# Mutating a minibinder against a YqcC-like protein

A tryptophan sits in a helix of the target, a YqcC-like domain-containing protein, at a site it shares with phenylalanines, a methionine and several charged residues. The binder is a helical minibinder of 83 residues.

Target sequence: MPAFLDYQQLSSTLQQLEEELRRLGWWEETPPEPSALASTQPFHADTLAFQQWLQWIFIPRVRELIANEERLPGRCDITPMGEVAWREEQPEQVEPLLFLLRSLDRQLSSDT

Starting binder: SEEEFKRRMRRLEAMLRELAVFPDGDEESLEEAEELIEELRDMARRLGIDSREREFLKDHVRAFHRMKPRILAEIAERRRRRR

Predicted structure:
């Protein structure tokens, strides 16, 4: 199975995730304050909601790996974190996001 | 207090986010996560945290235990290469 094809599908899934966050109004145009992004461990949970973590940390890091043709992480288990973070949201609003997270977990987990 | 439990749950979530996808983990990071899990379990018993919050803690603990053996293997491989 070619790694190049995996990168194309992964990139498409990340784009769909961005589009879904935009549709919900959760994609921010202005980045968080530099102190929120540069704070110490576990700084991003203290200052970033899960959807902000996706936008400002996760998506850029995976896109960078793809662009540089670097090895992908080999394991990913972020769906439960979305389920916890969005447990009080309307299910119909967040199910498309959770579907994409499940897809990312599958694509980024090498134990297929 | 219940506020402290929630703060530590958010800390565990942050640690798991990093360990789940971008592991630069070492034995100290795993020990920190395990200690925090123990503290949360103990607090949940003492404070009578409701069943929904206890199930969310269990979900995160399961995720941690799934990733731990692979992180330990990566640490061992790094040690072999440095020697």
């Amino acid at each position: 199975m070619p790694a190049f094809l995996d990168y194309q599908q992964l990139s498409s899934t990340l784009q769909q995730l961005e589009e879904e966050l935009r549709r919900l109004g959760w994609w921010e145009e202005t980045p968080p304050e530099p102190s929120a992004l540069a704070s110490t461990q576990p700084f991003h949970a203290d200052t970033l909601a899960f959807q902000q973590w996706l936008q400002w940390i996760f998506i850029p890091r995976v896109r960078e790996l793809i662009a540089n043709e670097e090895r992908l992480p080999g394991r990913c288990d972020i769906t439960p974190m979305g389920e916890v973070a969005w447990r009080e949201e309307q299910p119909e609003q967040v199910e498309p996001l959770l579907f994409l997270l499940r897809s990312l977990d599958r694509q980024l987990s090498s134990d297929t | 207090s219940e506020e402290e439990f929630k703060r530590r749950m958010r800390r565990l979530e942050a640690m798991l986010r990093e360990l789940a996808v971008f592991p630069d983990g070492d034995e100290e990071s795993l020990e920190e996560a395990e200690e925090l899990i123990e503290e949360l379990r103990d607090m949940a018993r003492r404070l009578g945290i409701d069943s929904r919050e206890r199930e969310f803690l269990k979900d995160h603990v399961r995720a941690f235990h799934r990733m731990k053996p692979r992180i330990l293997a990566e640490i061992a491989e790094r040690r072999r290469r440095r020697r």

All structures and binding changes here are computed, not measured. Each round makes one mutation in the baseline, meaning the best binder so far.

## 1. Valine 21 to alanine

Mutating valine 21 to alanine is predicted to make the binder superior to the starting design. In binder helix 1, valine rests against target Phe58, Pro73 and Cys76, whereas alanine meets Trp53 and Phe58. Binder Ala20, Pro23 and Glu74 gain packing against target Ile78, Pro73 and Arg75, respectively, suggesting that the smaller side chain lets the binder settle closer. This becomes the baseline.

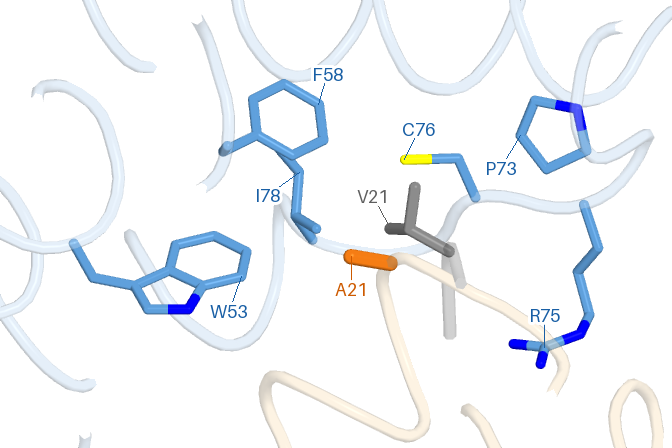
Valine 21 (gray) to alanine (orange), with target residues including Trp53, Phe58 and Ile78 in blue. The close-ups each come from a single predicted structure, whose polar contacts are dashed; the text goes by what most predictions agree on, which may be fewer bonds.

## 2. Alanine 21 to glutamate

With alanine 21 changed to glutamate, predicted binding is far looser than the baseline's. No reliable pose emerges. Alanine lies against target Trp53 and Phe58, and burying a larger, charged group beside those rings is probably costly.

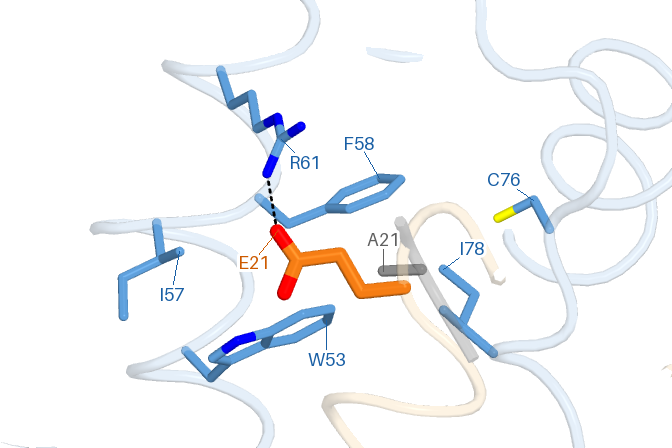
Alanine 21 to glutamate, with target Trp53, Phe58 and Arg61.

## 3. Glutamate 18 to serine

Changing glutamate 18 to serine is expected to leave the binder about equally potent. This helix 1 position loses its salt bridge to target Arg61, and serine finds no lasting partner. Binder Arg81 also nears the like-charged target Arg71. The bridge seems dispensable in this setting, but the baseline keeps glutamate.

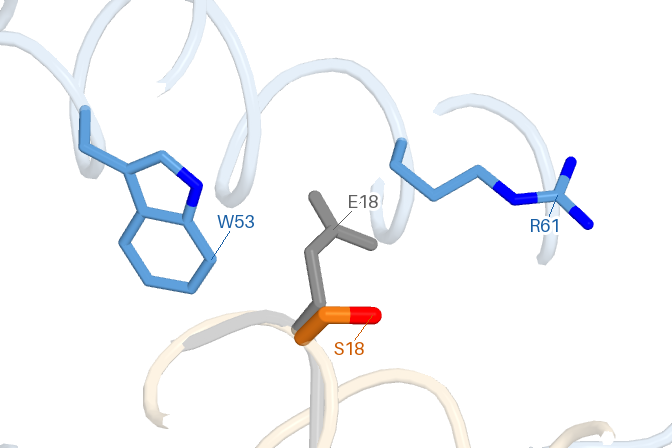
Glutamate 18 to serine, with target Trp53 and Arg61.

## 4. Glutamate 13 to lysine

Once glutamate 13 is changed to lysine, the modelled grip is about as tight as before. Glutamate, in helix 1, only grazes target Met81, and lysine brushes Asp46 and Leu48 as well. Binder Arg10 gains contact with target Asp46. Such a marginal position apparently tolerates charge reversal, and the baseline stands.

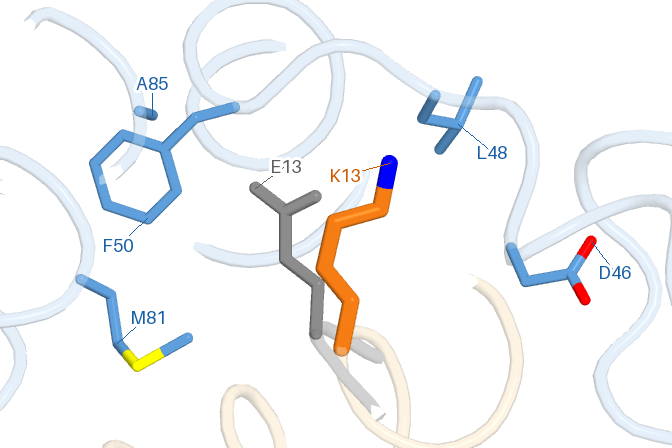
Glutamate 13 to lysine, with target Asp46, Leu48 and Met81.

## 5. Leucine 16 to isoleucine

The prediction for leucine 16 to isoleucine places it below the baseline. Both side chains lean on target Met81, so the contacts do not explain the loss. Isoleucine branches nearer the backbone, which may suit helix 1 less well.

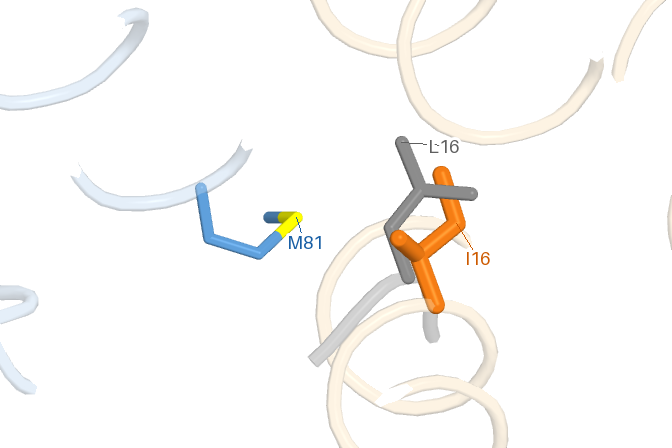
Leucine 16 to isoleucine, beside target Met81.

## 6. Arginine 17 to glutamine

If arginine 17 changes to glutamine, the complex is predicted to be less stable. From helix 1, arginine lies against target Phe50 and Trp53 and hydrogen-bonds to the backbone of target Ala45 and Leu48. Glutamine keeps only the ring contacts, perhaps leaving its polar tip without a partner.

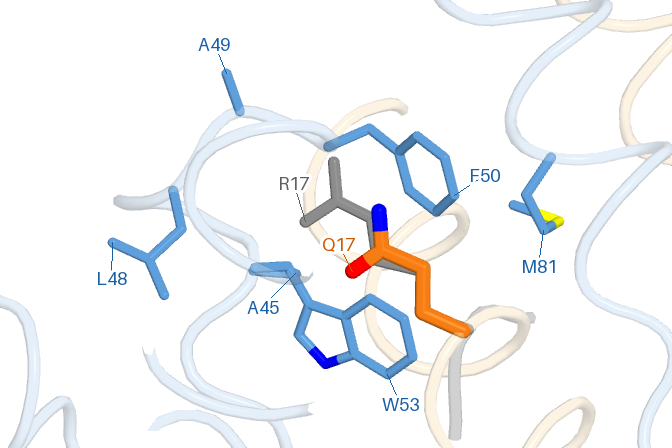
Arginine 17 to glutamine, with target Ala45, Leu48, Phe50 and Trp53.

## 7. Alanine 63 to lysine

Mutating alanine 63 to lysine makes predicted binding far inferior to the baseline's. Alanine, in helix 3, sits against target Pro80, and the lysine variant cannot be placed with confidence. There is probably too little room for a long, charged side chain.

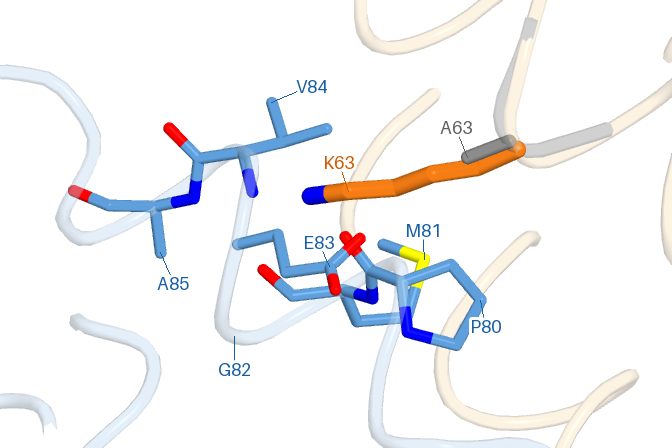
Alanine 63 to lysine, laid onto the earlier design's pose near target Pro80, Met81 and Val84.

## 8. Glutamate 13 to serine

With glutamate 13 changed to serine, computed binding is tighter than the baseline's. Serine, like glutamate, only skims target Met81, but binder Glu18 gains a hydrogen bond to target Trp53. Since lysine made little difference here, the benefit may be an indirect effect of a short, neutral side chain. Ser13 joins Ala21 in the baseline.

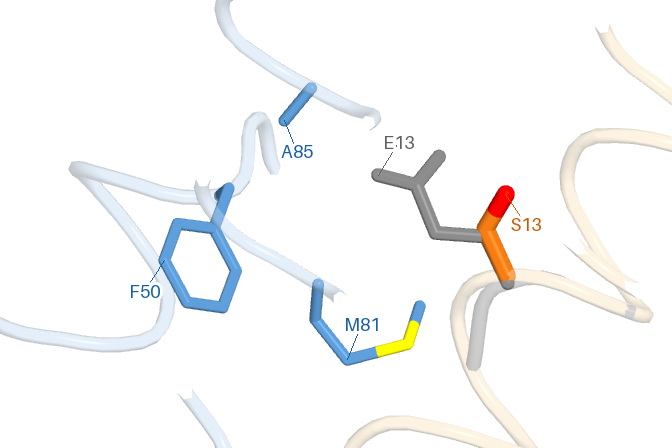
Glutamate 13 to serine, with target Phe50, Met81 and Ala85.

## 9. Alanine 21 to leucine

Changing alanine 21 to leucine is expected to render the binder far less potent. Alanine's fit against target Trp53 and Phe58 gives way to an uncertain pose. Leucine is hydrophobic, so taken with valine and glutamate, it points to size as the likely limit.

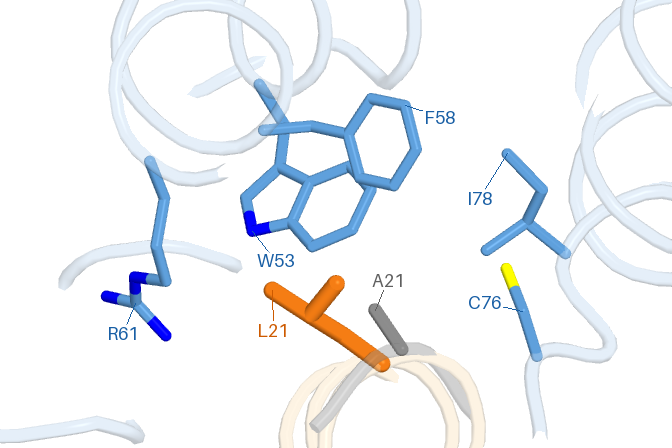
Alanine 21 to leucine, with target Trp53, Phe58 and Cys76.

## 10. Arginine 17 to alanine

Once arginine 17 is changed to alanine, the binder is predicted to grip more tightly. Alanine still touches target Phe50 and Trp53 but gives up the hydrogen bond to the backbone of target Leu48. Binder Ala14, Arg66 and Glu74 lose some packing, and binder Arg70 nears the like-charged target Arg75, so the contacts alone do not explain the gain. Perhaps a methyl group fits the rings without the cost of confining a long polar chain such as arginine or glutamine. Ala17 is carried forward.

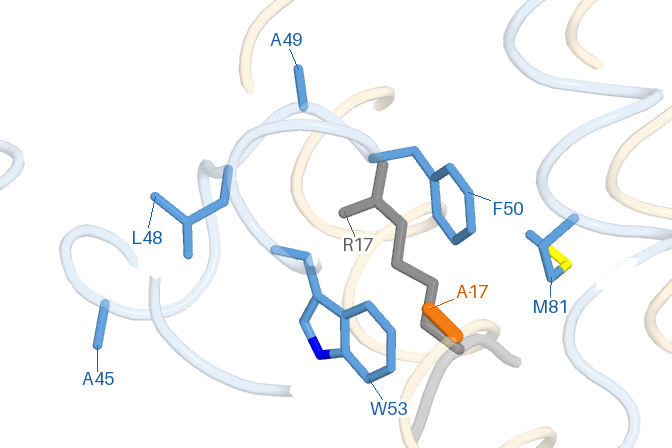
Arginine 17 to alanine, with target Leu48, Phe50 and Trp53.

## 11. Glutamate 18 to asparagine

The calculation places glutamate 18 to asparagine far below the baseline. The hydrogen bond to target Trp53 survives, but the salt bridge to target Arg61 goes, and binder Pro23 leaves target Arg75. Serine lost that bridge harmlessly in round 3, so either asparagine's shape is at fault or the bridge matters more in the newer baseline.

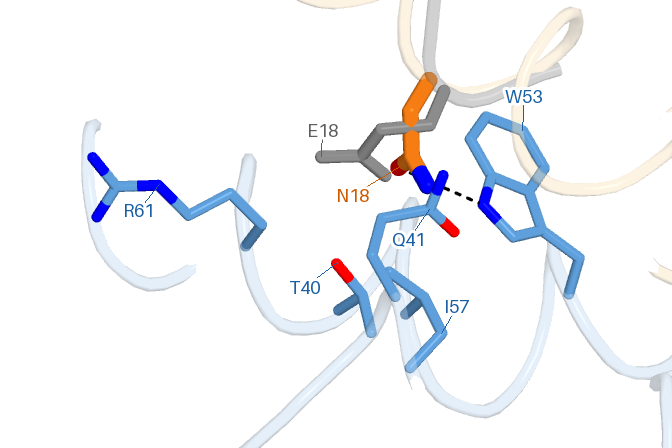
Glutamate 18 to asparagine, with target Trp53, Ile57 and Arg61.

## 12. Histidine 60 to phenylalanine

If histidine 60 changes to phenylalanine, the modelled complex is far less stable. This helix 3 residue keeps its contact with target Val84 and adds Met81, which leaves the loss unexplained. The larger, nonpolar ring may crowd that surface.

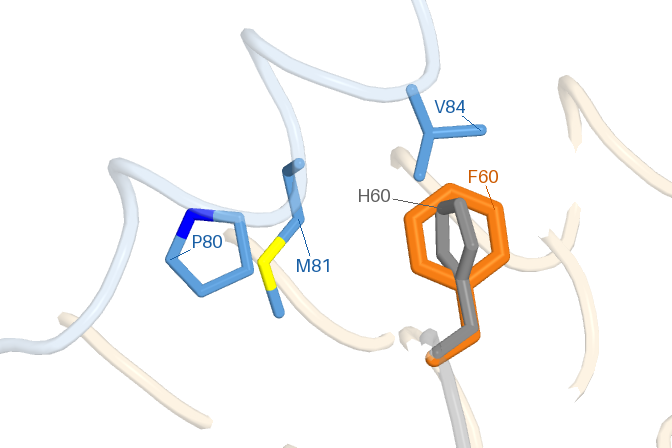
Histidine 60 to phenylalanine, with the old binder laid onto the new pose near target Pro80, Met81 and Val84.

## 13. Leucine 19 to aspartate

Mutating leucine 19 to aspartate is predicted to give a far inferior binder. Both residues hydrogen-bond through their backbone to target Arg75, so the cause probably lies elsewhere. Aspartate is a poor helix former and may unsettle the end of helix 1.

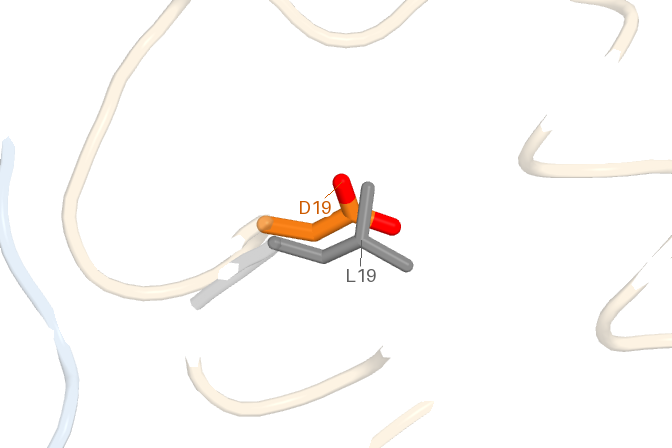
Leucine 19 to aspartate, with no target residue close enough to draw.

## 14. Arginine 52 to lysine

With arginine 52 changed to lysine, predicted binding is on par with the baseline's. This helix 3 residue retains its backbone hydrogen bond to target Arg87 but loses a salt bridge to target Glu88. That bridge seems to add little, though arginine stays in the baseline.

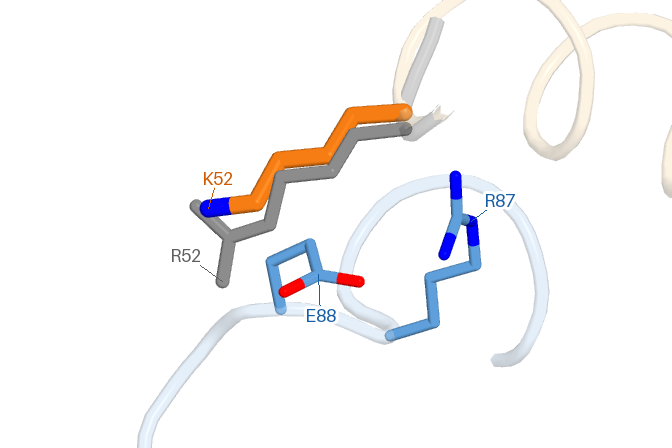
Arginine 52 to lysine, with target Arg87 and Glu88.

## 15. Proline 23 to tyrosine

Changing proline 23 to tyrosine is expected to weaken binding greatly. In the loop after helix 1, proline rests on target Pro73 and Arg75. Tyrosine trades Pro73 for packing and a hydrogen bond with target Asp77. Meanwhile, target Arg75 loses its bonds to binder Ala20, Phe22 and Glu74, and binder Glu53 nears the like-charged target Glu88. Proline's rigidity plausibly keeps the loop arranged around Arg75.

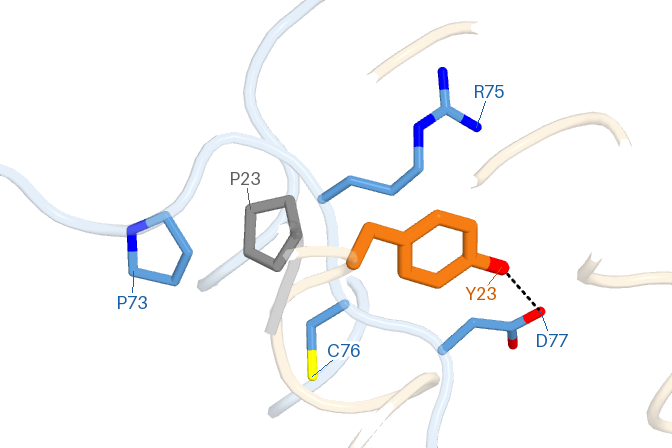
Proline 23 to tyrosine, with target Pro73, Arg75 and Asp77.

## 16. Phenylalanine 56 to leucine

Once phenylalanine 56 is changed to leucine, the computed grip is far looser. The ring reaches from helix 3 onto target Val84 and Arg87, and without it no dependable pose appears. Leucine presumably cannot replace that broad, flat surface.

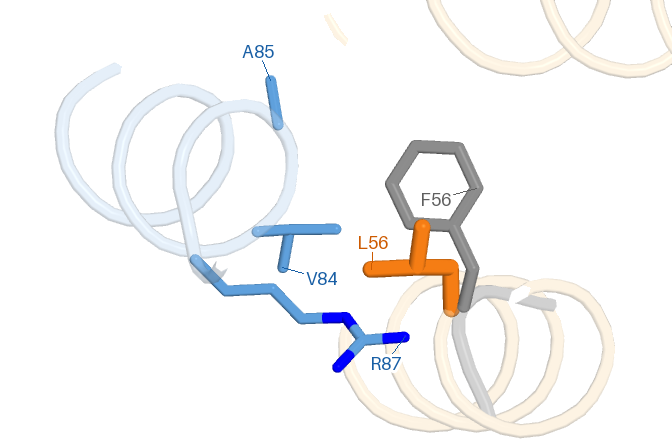
Phenylalanine 56 to leucine, laid onto the earlier design's pose near target Val84, Ala85 and Arg87.

## 17. Alanine 14 to leucine

The prediction puts alanine 14 to leucine far below the baseline. Alanine, in helix 1, lightly brushes target Asp46, Leu48 and Trp53, while leucine presses on Ala45, Phe50 and Trp53. The pose shifts: binder Glu18 gains contacts with target His44 and Trp53, but binder Ala20, Pro23 and Arg52 lose theirs with target Ile78, Arg75 and Glu88. The added bulk seems to lever the binder out of place.

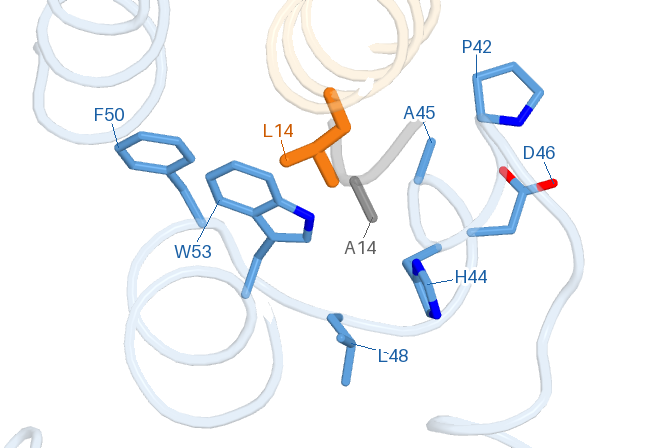
Alanine 14 to leucine, with target Ala45, Phe50 and Trp53.

## 18. Alanine 20 to leucine

If alanine 20 changes to leucine, the complex is expected to be far less stable. This helix 1 residue keeps its backbone hydrogen bonds to target Arg75 and Asp77, but its packing moves from target Ile78 to Asp77. The binder shifts, picking up target Phe43 and Ala45, while its Ala17 slides from target Phe50 to Met81 and its Pro23 leaves target Arg75. Again, space appears limiting.

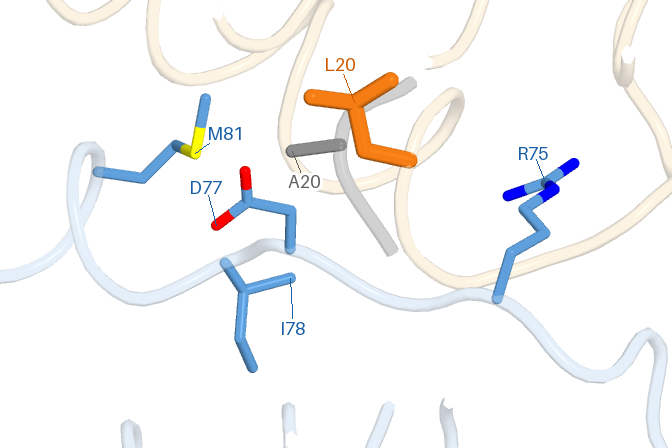
Alanine 20 to leucine, with target Arg75, Asp77 and Ile78.

## 19. Alanine 17 to methionine

Mutating alanine 17 to methionine makes predicted binding far inferior to the baseline's. Methionine keeps target Phe50 and Trp53 and adds Met81, and binder Ala14 reaches target Ala45. However, binder Phe22 loses its backbone hydrogen bond to target Arg75, and binder Asp59 comes off target Val84. A long side chain here, even a nonpolar one, may disturb the wider fit.

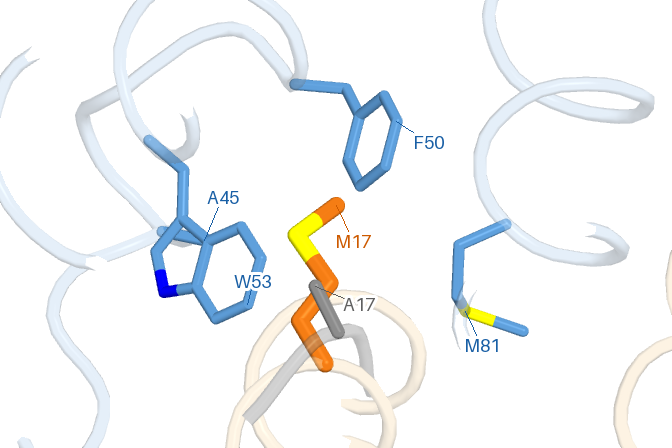
Alanine 17 to methionine, with target Phe50, Trp53 and Met81.

## The final design

The best design carries valine 21 to alanine, glutamate 13 to serine and arginine 17 to alanine, and is predicted to bind far better than the start, with a confidently modelled interface.

Final binder: SEEEFKRRMRRLSAMLAELAAFPDGDEESLEEAEELIEELRDMARRLGIDSREREFLKDHVRAFHRMKPRILAEIAERRRRRR

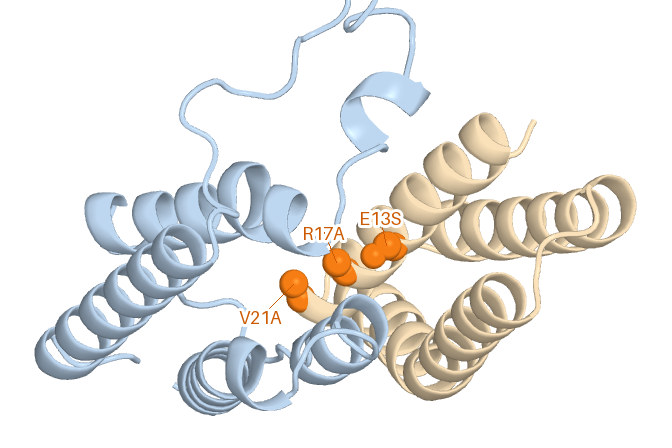
The final complex, with the target pale blue, the binder pale orange and the side chains that differ from the start as orange spheres.

## What this target wants

The predictions favor small side chains where binder helix 1 faces target Phe50, Trp53, Phe58 and Ile78: alanine at 14, 17, 20 and 21, with serine nearby at 13. They also favor keeping binder Leu16 against target Met81, and binder Glu18 beside target Trp53 and Arg61, although serine is tolerated at 18 in an earlier baseline.

Target Arg75 is held by the backbone of binder Leu19, Ala20 and Phe22, and the predictions support leaving leucine at 19 and proline at 23. On binder helix 3, they prefer aromatic Phe56 and His60 against target Val84, and small Ala63 against target Pro80. Binder positions 13 and 52 both accept lysine.

Above all, the predictions argue against adding bulk or charge at the closely packed alanines. A larger side chain can gain contacts of its own while costing the binder others across the interface.